# Changing a nanobody against a putative Klebsiella transcriptional regulator

Target sequence: MPGSDYFGATKTWEHLGEVQSEVVRFEVRFPSDKEQSSLLIDADAPVYDFVRLRLLNGEPVSLDLTVMPVGLVPGLNKSHLESSVFRYIQETLGLKLMGSYRVVRAMKPDELDKLHLHCDLTDPVLEVEQVIYLEDGTPLEYAHCHYRYDHGGIILVNNG

Starting nanobody binder, numbered sequentially: EVQLVESGGGLVQTGGSLRLSCTASGSISSFVSMGWYRQVPGTQYELVAGILSNGDTRYEDSVKGRFTISRDNAKNTLYLQMNSLKPEDTGMYYCAGLLFTGSSYSWGQGTQVTVSS

This is the structural model for those sequences.
Amino acid sequence: MPGSDYFGATKTWEHLGEVQSEVVRFEVRFPSDKEQSSLLIDADAPVYDFVRLRLLNGEPVSLDLTVMPVGLVPGLNKSHLESSVFRYIQETLGLKLMGSYRVVRAMKPDELDKLHLHCDLTDPVLEVEQVIYLEDGTPLEYAHCHYRYDHGGIILVNNG
Amino acid sequence: EVQLVESGGGLVQTGGSLRLSCTASGSISSFVSMGWYRQVPGTQYELVAGILSNGDTRYEDSVKGRFTISRDNAKNTLYLQMNSLKPEDTGMYYCAGLLFTGSSYSWGQGTQVTVSS
């Protein structure tokens, strides 16, 4: 049940304090080869490319690098990124999420992590590379979520 | 609904040039993505060149360096400048675009390009 471990950063972190999201980057571009295969889209299909910094009581806790097909999420804007992208998708667009695939890695911080998560070069970062699916199996989101080593973990539950 | 109409196709000799135009009934700036596609009868459509609202472009490898996509927001027109044309470039050329608020592409009716040996 990998997809059941996350409810979005706002809902996940709310019980620990005040959650804020800052938009580091929000643009539209053509997809990379990896994004094309992960999202099952052609080279001409534009994608949103956005990066959000998640703060808990003013402290950086995660940096979320997200790619979504523009055609699946029409009208996405900065105010949605600052509040809840999942609410826009589910409540305004009426899309239903079902399932995810995740790869979890320990890694060294990259330049965005150093700048926004305030990591030293020797601090570990937890990376979750993920694809989130719509109920019909269509890939909706391809993301790399970077968690500061002292704020993150992931629960993996085997059904069987 | 925004309509797209292509023009500028025709017969040209190998090595020649053509400029295709695609005029929109509404504001072309409402498109997040636009492109030129081509089809040889009995084959699949293929992307020739694409352009995003921010000006970023992408070209099919076989046309790189020969074709240039551009747009003029004031004239609501998308262009494809085709230089050094080859017989393999023969086909029906279509303009298409995705609106920022849309989930499917708008397509023109096509314009024929024929390159003779």

All structures and outcomes here are computed predictions about the interface, not measurements.

## Step 1: S33→G and T57→S

Problem: Binder S33 in CDR1 rests on target P46, while T57 in CDR2 grazes target F30. What happens with S33→G and T57→S?

Solution: The modelled interface deteriorates sharply, leaving no reliable pose. Glycine may sacrifice packing and loosen the loop, though neither change is tested alone. The starting design remains the current lead.

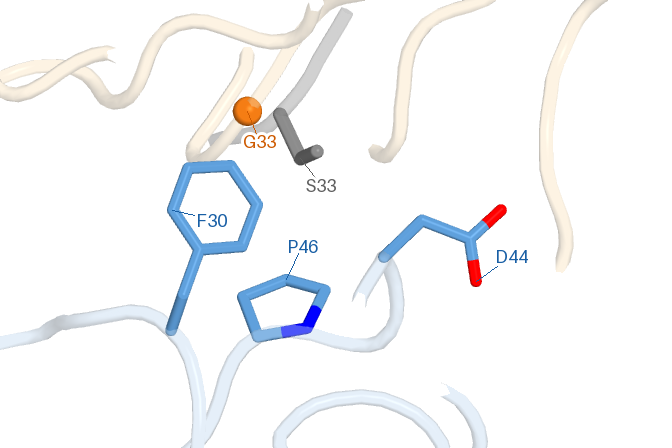
Binder S33→G, with the old side chain gray, the new residue orange and target F30, D44 and P46 blue. The close-ups each come from a single predicted structure, whose polar contacts are dashed; only those that persist from model to model count as bonds in the text.

## Step 2: S103→D

Problem: Binder S103 in CDR3 brushes G71 in a target helix. How does S103→D fare?

Solution: Predicted binding is much weaker, and the binder cannot be placed confidently. So faint an original contact explains little, although a negative charge may be costly here.

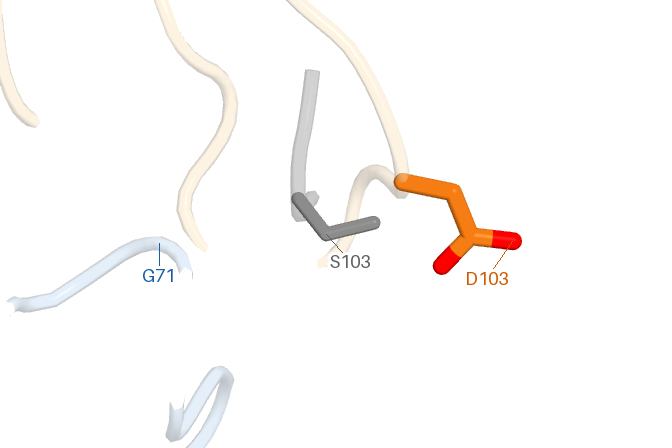
Binder S103→D, overlaid on the earlier pose beside target G71.

## Step 3: G50→F and Y105→F

Problem: Binder G50 in CDR2 skims target F30, and Y105 in CDR3 hydrogen-bonds to the backbone of target D44. What follows from G50→F and Y105→F?

Solution: The modelled interface deteriorates greatly, and no dependable pose emerges. A ring may not fit at position 50, and phenylalanine at 105 lacks the hydrogen-bonding hydroxyl.

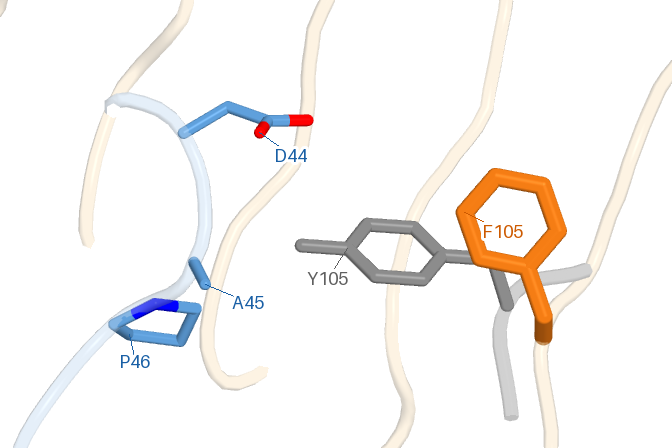
Binder Y105→F on the earlier pose, near target D44, A45 and P46.

## Step 4: G50→W and S103→H

Problem: Binder G50 and S103 only graze target F30 and G71, respectively. What do G50→W and S103→H do?

Solution: Predicted binding is far weaker, with the placement uncertain. A second setback with a ring at position 50 suggests limited room, though histidine could also contribute.

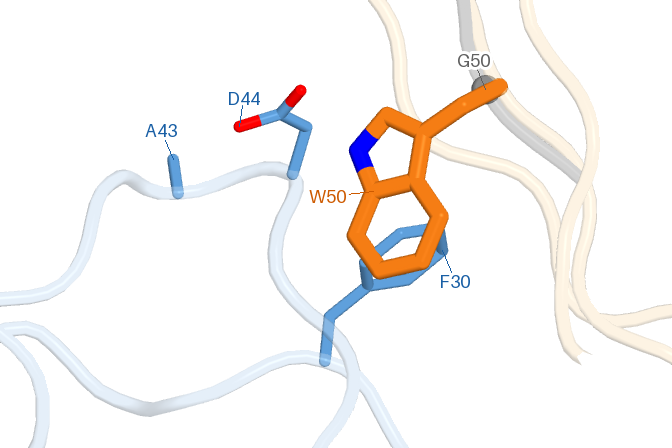
Binder G50→W on the earlier pose, with target F30, A43 and D44.

## Step 5: L98→F and F100→L

Problem: In the binder's CDR3, L98 lies against target P46, and F100 shares a backbone-to-backbone hydrogen bond with target G75. How does the swap L98→F and F100→L turn out?

Solution: The modelled interface deteriorates severely, without a trustworthy pose. Leucine could still make the backbone bond, so crowding at 98 or lost aromatic surface at 100 seems a likelier cause.

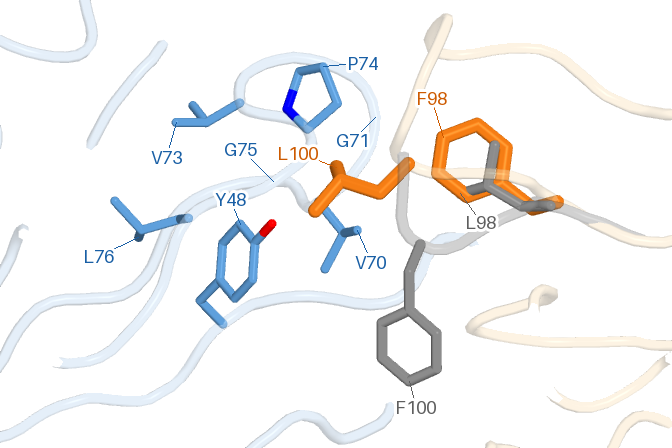
Binder L98→F and F100→L on the earlier pose, near target Y48, V70, P74 and G75.

## Step 6: V32→T and R58→K

Problem: Binder V32 in CDR1 touches target V28. Binder R58 in CDR2 sits against target F30 and A43 and hydrogen-bonds to the target backbone at P31 and A43. What comes of V32→T and R58→K?

Solution: Much weaker binding is predicted, and the pose is unresolved. Threonine may be too polar for its neighbour, or lysine may miss arginine's hydrogen bonds; the pair cannot separate these effects.

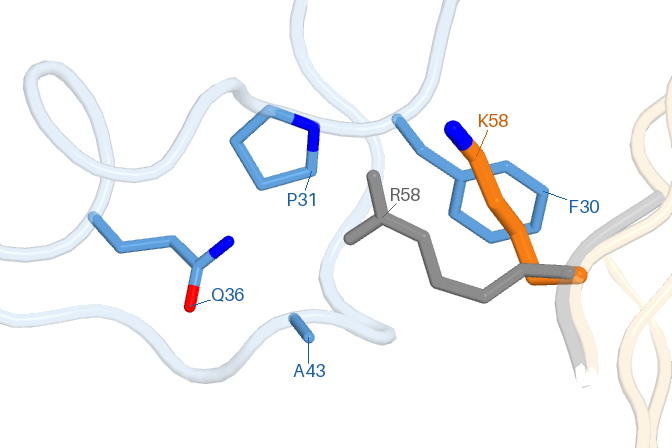
Binder R58→K on the earlier pose, beside target F30, P31 and A43.

## Step 7: I51→V and N54→R

Problem: In the binder's CDR2, I51 lightly contacts target F30, and N54 hydrogen-bonds to the backbone of target V28. What is the effect of I51→V and N54→R?

Solution: The modelled interface deteriorates steeply, with no convincing placement. Arginine may be too long to reproduce asparagine's bond to the strand, although trimming I51 could also disturb the loop.

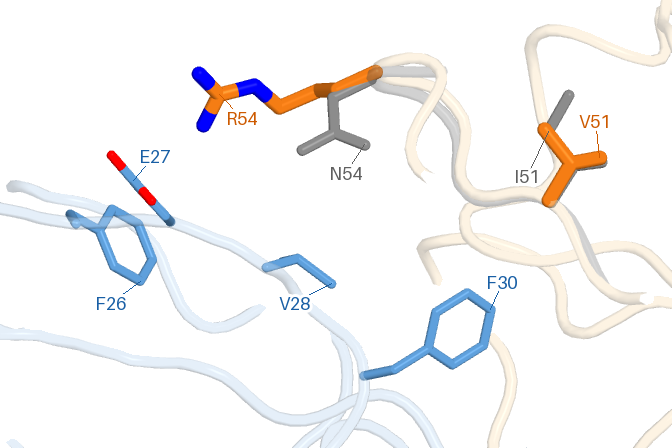
Binder I51→V and N54→R with target F26, E27, V28 and F30.

## Step 8: S33→P and L52→F

Problem: Binder S33 meets target P46, while L52 in CDR2 lies across target V28, R29 and F30. How do S33→P and L52→F fare?

Solution: Predicted binding is far weaker, and no reliable pose is found. Proline may distort CDR1, or phenylalanine may crowd the target strand. The starting design is still the current lead.

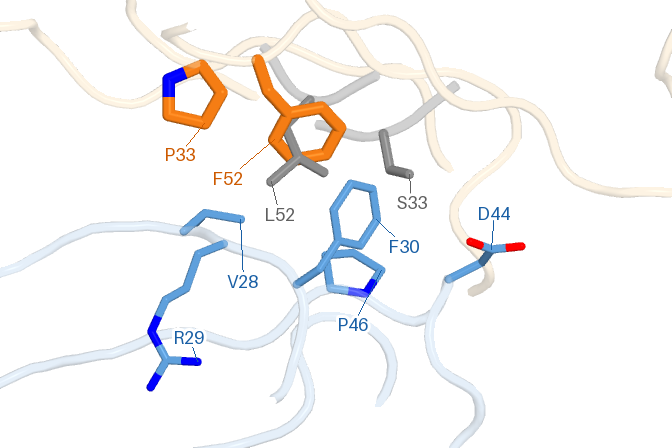
Binder S33→P and L52→F with target V28, R29, F30 and P46.

## Step 9: F100→W

Problem: Binder F100 holds target G75 through a hydrogen bond between backbones. What does F100→W do?

Solution: The modelled interface improves, making this the current lead. W100 keeps the bond and also packs against target V28, probably because its larger ring system reaches that hydrophobic side chain.

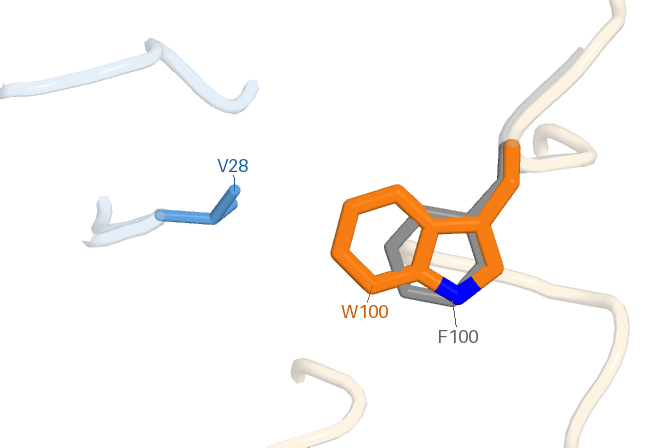
Binder F100→W beside target V28.

## Step 10: L52→F

Problem: Binder L52 covers target V28, R29 and F30. What happens with L52→F alone?

Solution: Predicted binding is much weaker than for the current lead, and the pose becomes uncertain. Both side chains are hydrophobic, so shape probably matters: a flat ring may not fit where branched leucine does.

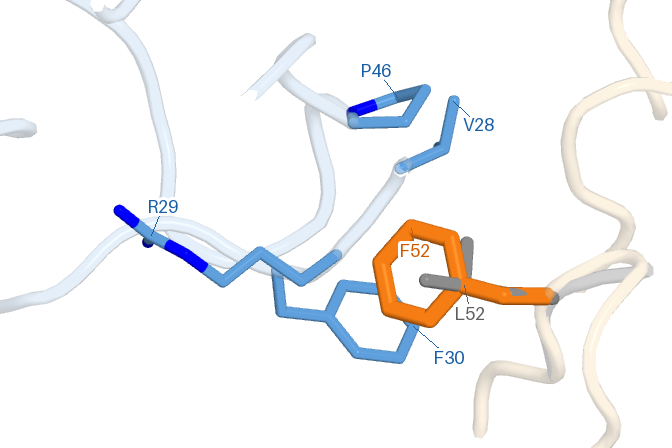
Binder L52→F on the earlier pose, against target V28, R29 and F30.

## Step 11: S33→Y and R58→K

Problem: Binder S33 touches target P46. Binder R58 contacts target F30 and A43 and bonds to the target backbone at P31 and A43. What follows from S33→Y and R58→K?

Solution: Stronger binding is predicted, and both changes join the current lead. Y33 spans target F30, D44 and P46, while K58 keeps the packing but loses the hydrogen bonds. Tyrosine's broader coverage may outweigh that loss, though neither change is isolated.

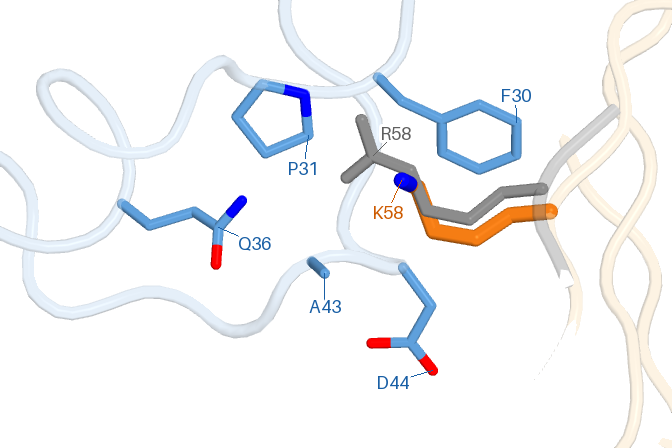
Binder R58→K with target F30, P31, A43 and D44.

## Step 12: K58→L and Y105→R

Problem: Binder K58 rests on target F30 and A43, and binder Y105 now only brushes target D44, A45 and P46. How do K58→L and Y105→R turn out?

Solution: The modelled interface improves, so the current lead takes both. L58 retains the packing and extends it to target D44. R105 forms a salt bridge with that aspartate and a hydrogen bond to its backbone. Nonpolar packing and charge pairing may both help.

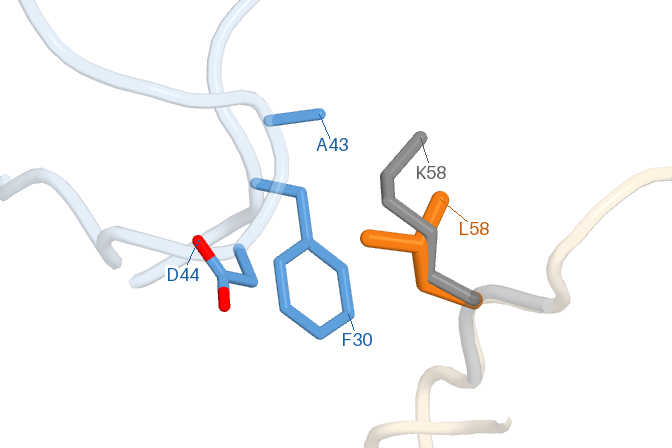
Binder K58→L beside target F30, A43 and D44.

## Step 13: Y33→N

Problem: Binder Y33 lies over target F30, D44 and P46. What is the effect of Y33→N?

Solution: Predicted binding is weaker, so Y33 stays. N33 still touches target P46 and bonds to the backbone of target D44, and binder V32 gains contact with target P46 and V70. However, binder N54 and R105 lose their hydrogen bonds to the target backbone. The ring probably both supplies packing and helps seat the binder.

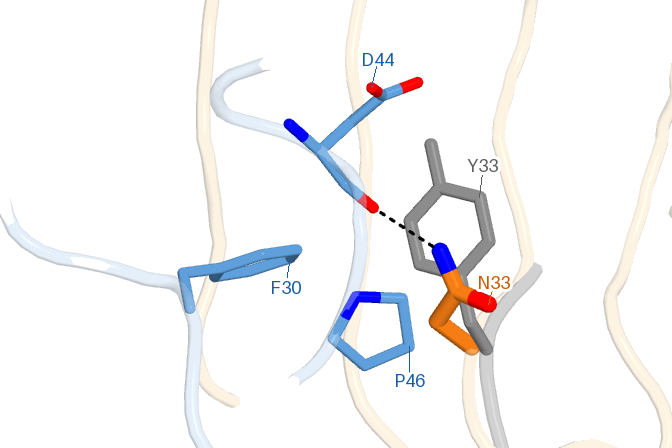
Binder Y33→N with target F30, D44 and P46.

## Step 14: V32→I and L52→Y

Problem: Binder V32 contacts target V28, while binder L52 now meets target V28, R29, F30 and P46. What do V32→I and L52→Y do?

Solution: The modelled interface deteriorates sharply, leaving no credible pose. Tyrosine may crowd the site, as suspected for phenylalanine, though isoleucine's share is unknown.

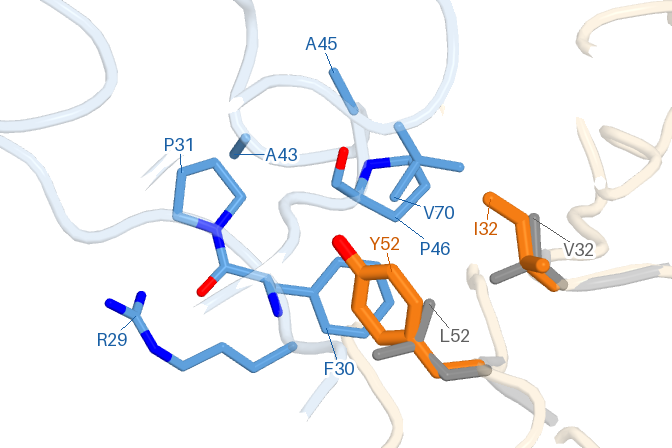
Binder V32→I and L52→Y on the earlier pose, near target R29, F30, P46 and V70.

## Step 15: L52→H

Problem: Binder L52 nestles among target V28, R29, F30 and P46. How does L52→H fare?

Solution: Far weaker binding is predicted, with no dependable placement. Histidine's polar ring probably matches neither the shape nor the largely hydrophobic character of this patch.

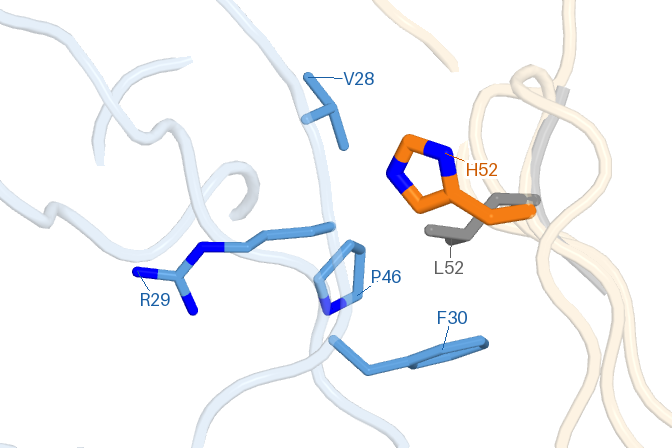
Binder L52→H on the earlier pose, among target V28, R29, F30 and P46.

## Step 16: L58→K and R105→S

Problem: Binder L58 touches target F30, A43 and D44, and binder R105 holds that aspartate by a salt bridge and a bond to its backbone. What comes of L58→K and R105→S?

Solution: The modelled interface deteriorates. K58 keeps only target F30 and A43, S105 makes no lasting contact, and binder W100 loses its bond to target G75. A looser hold on target D44 may unsettle CDR3, though either change could contribute.

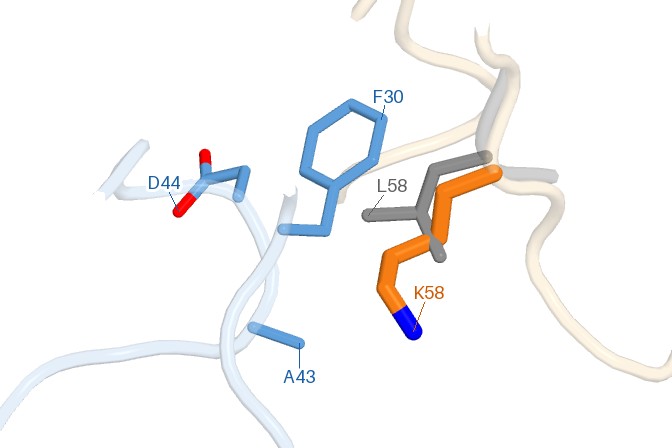
Binder L58→K near target F30, A43 and D44.

## Step 17: L52→K and R105→K

Problem: Binder L52 sits against target V28, R29, F30 and P46, while binder R105 pairs with target D44. What happens with L52→K and R105→K?

Solution: Predicted binding is much weaker, and the pose is unreliable. K52 may bury a charge near the target's positive R29, while K105 may not reproduce arginine's hydrogen bonding. The current lead stands.

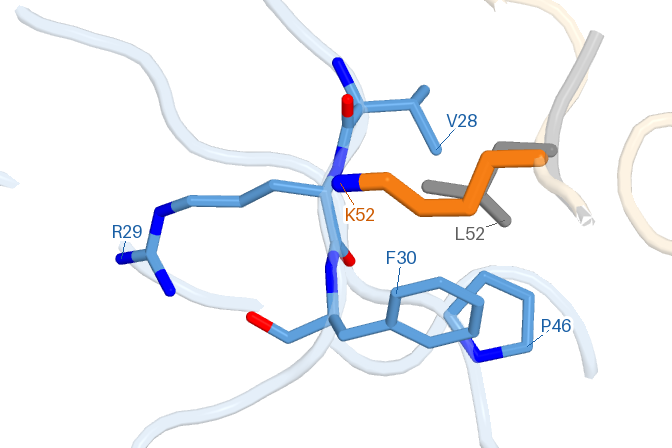
Binder L52→K on the earlier pose, beside target V28, R29, F30 and P46.

## What this target wants from a binder

The best design carries S33→Y, R58→L, F100→W and Y105→R. Its modelled interface is confident, and predicted binding is far stronger than at the start.

Final sequence: EVQLVESGGGLVQTGGSLRLSCTASGSISSFVYMGWYRQVPGTQYELVAGILSNGDTLYEDSVKGRFTISRDNAKNTLYLQMNSLKPEDTGMYYCAGLLWTGSSRSWGQGTQVTVSS

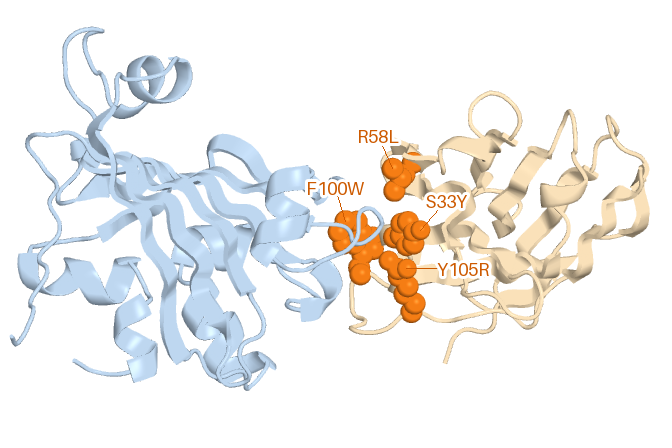
The final complex, with the target pale blue, the binder pale orange and the changed side chains as orange spheres.

The predictions favor covering target V28, F30, A43 and P46 with well-fitted nonpolar surface: aromatic Y33 and W100 on the binder, alongside aliphatic V32, L52, L58 and L98. They also favor surrounding target D44 with the binder's positive R105, a hydrogen bond from framework Y37 and packing from framework L47. Binder N54 and W100 add hydrogen bonds to the target backbone at V28 and G75.

They argue against replacing binder L52, where every ring or charge tried fares badly, against trading Y33 for asparagine, and against aspartate at 103. Bulky residues at 50 and serine at 105 also look unfavorable, though that evidence comes only from paired changes.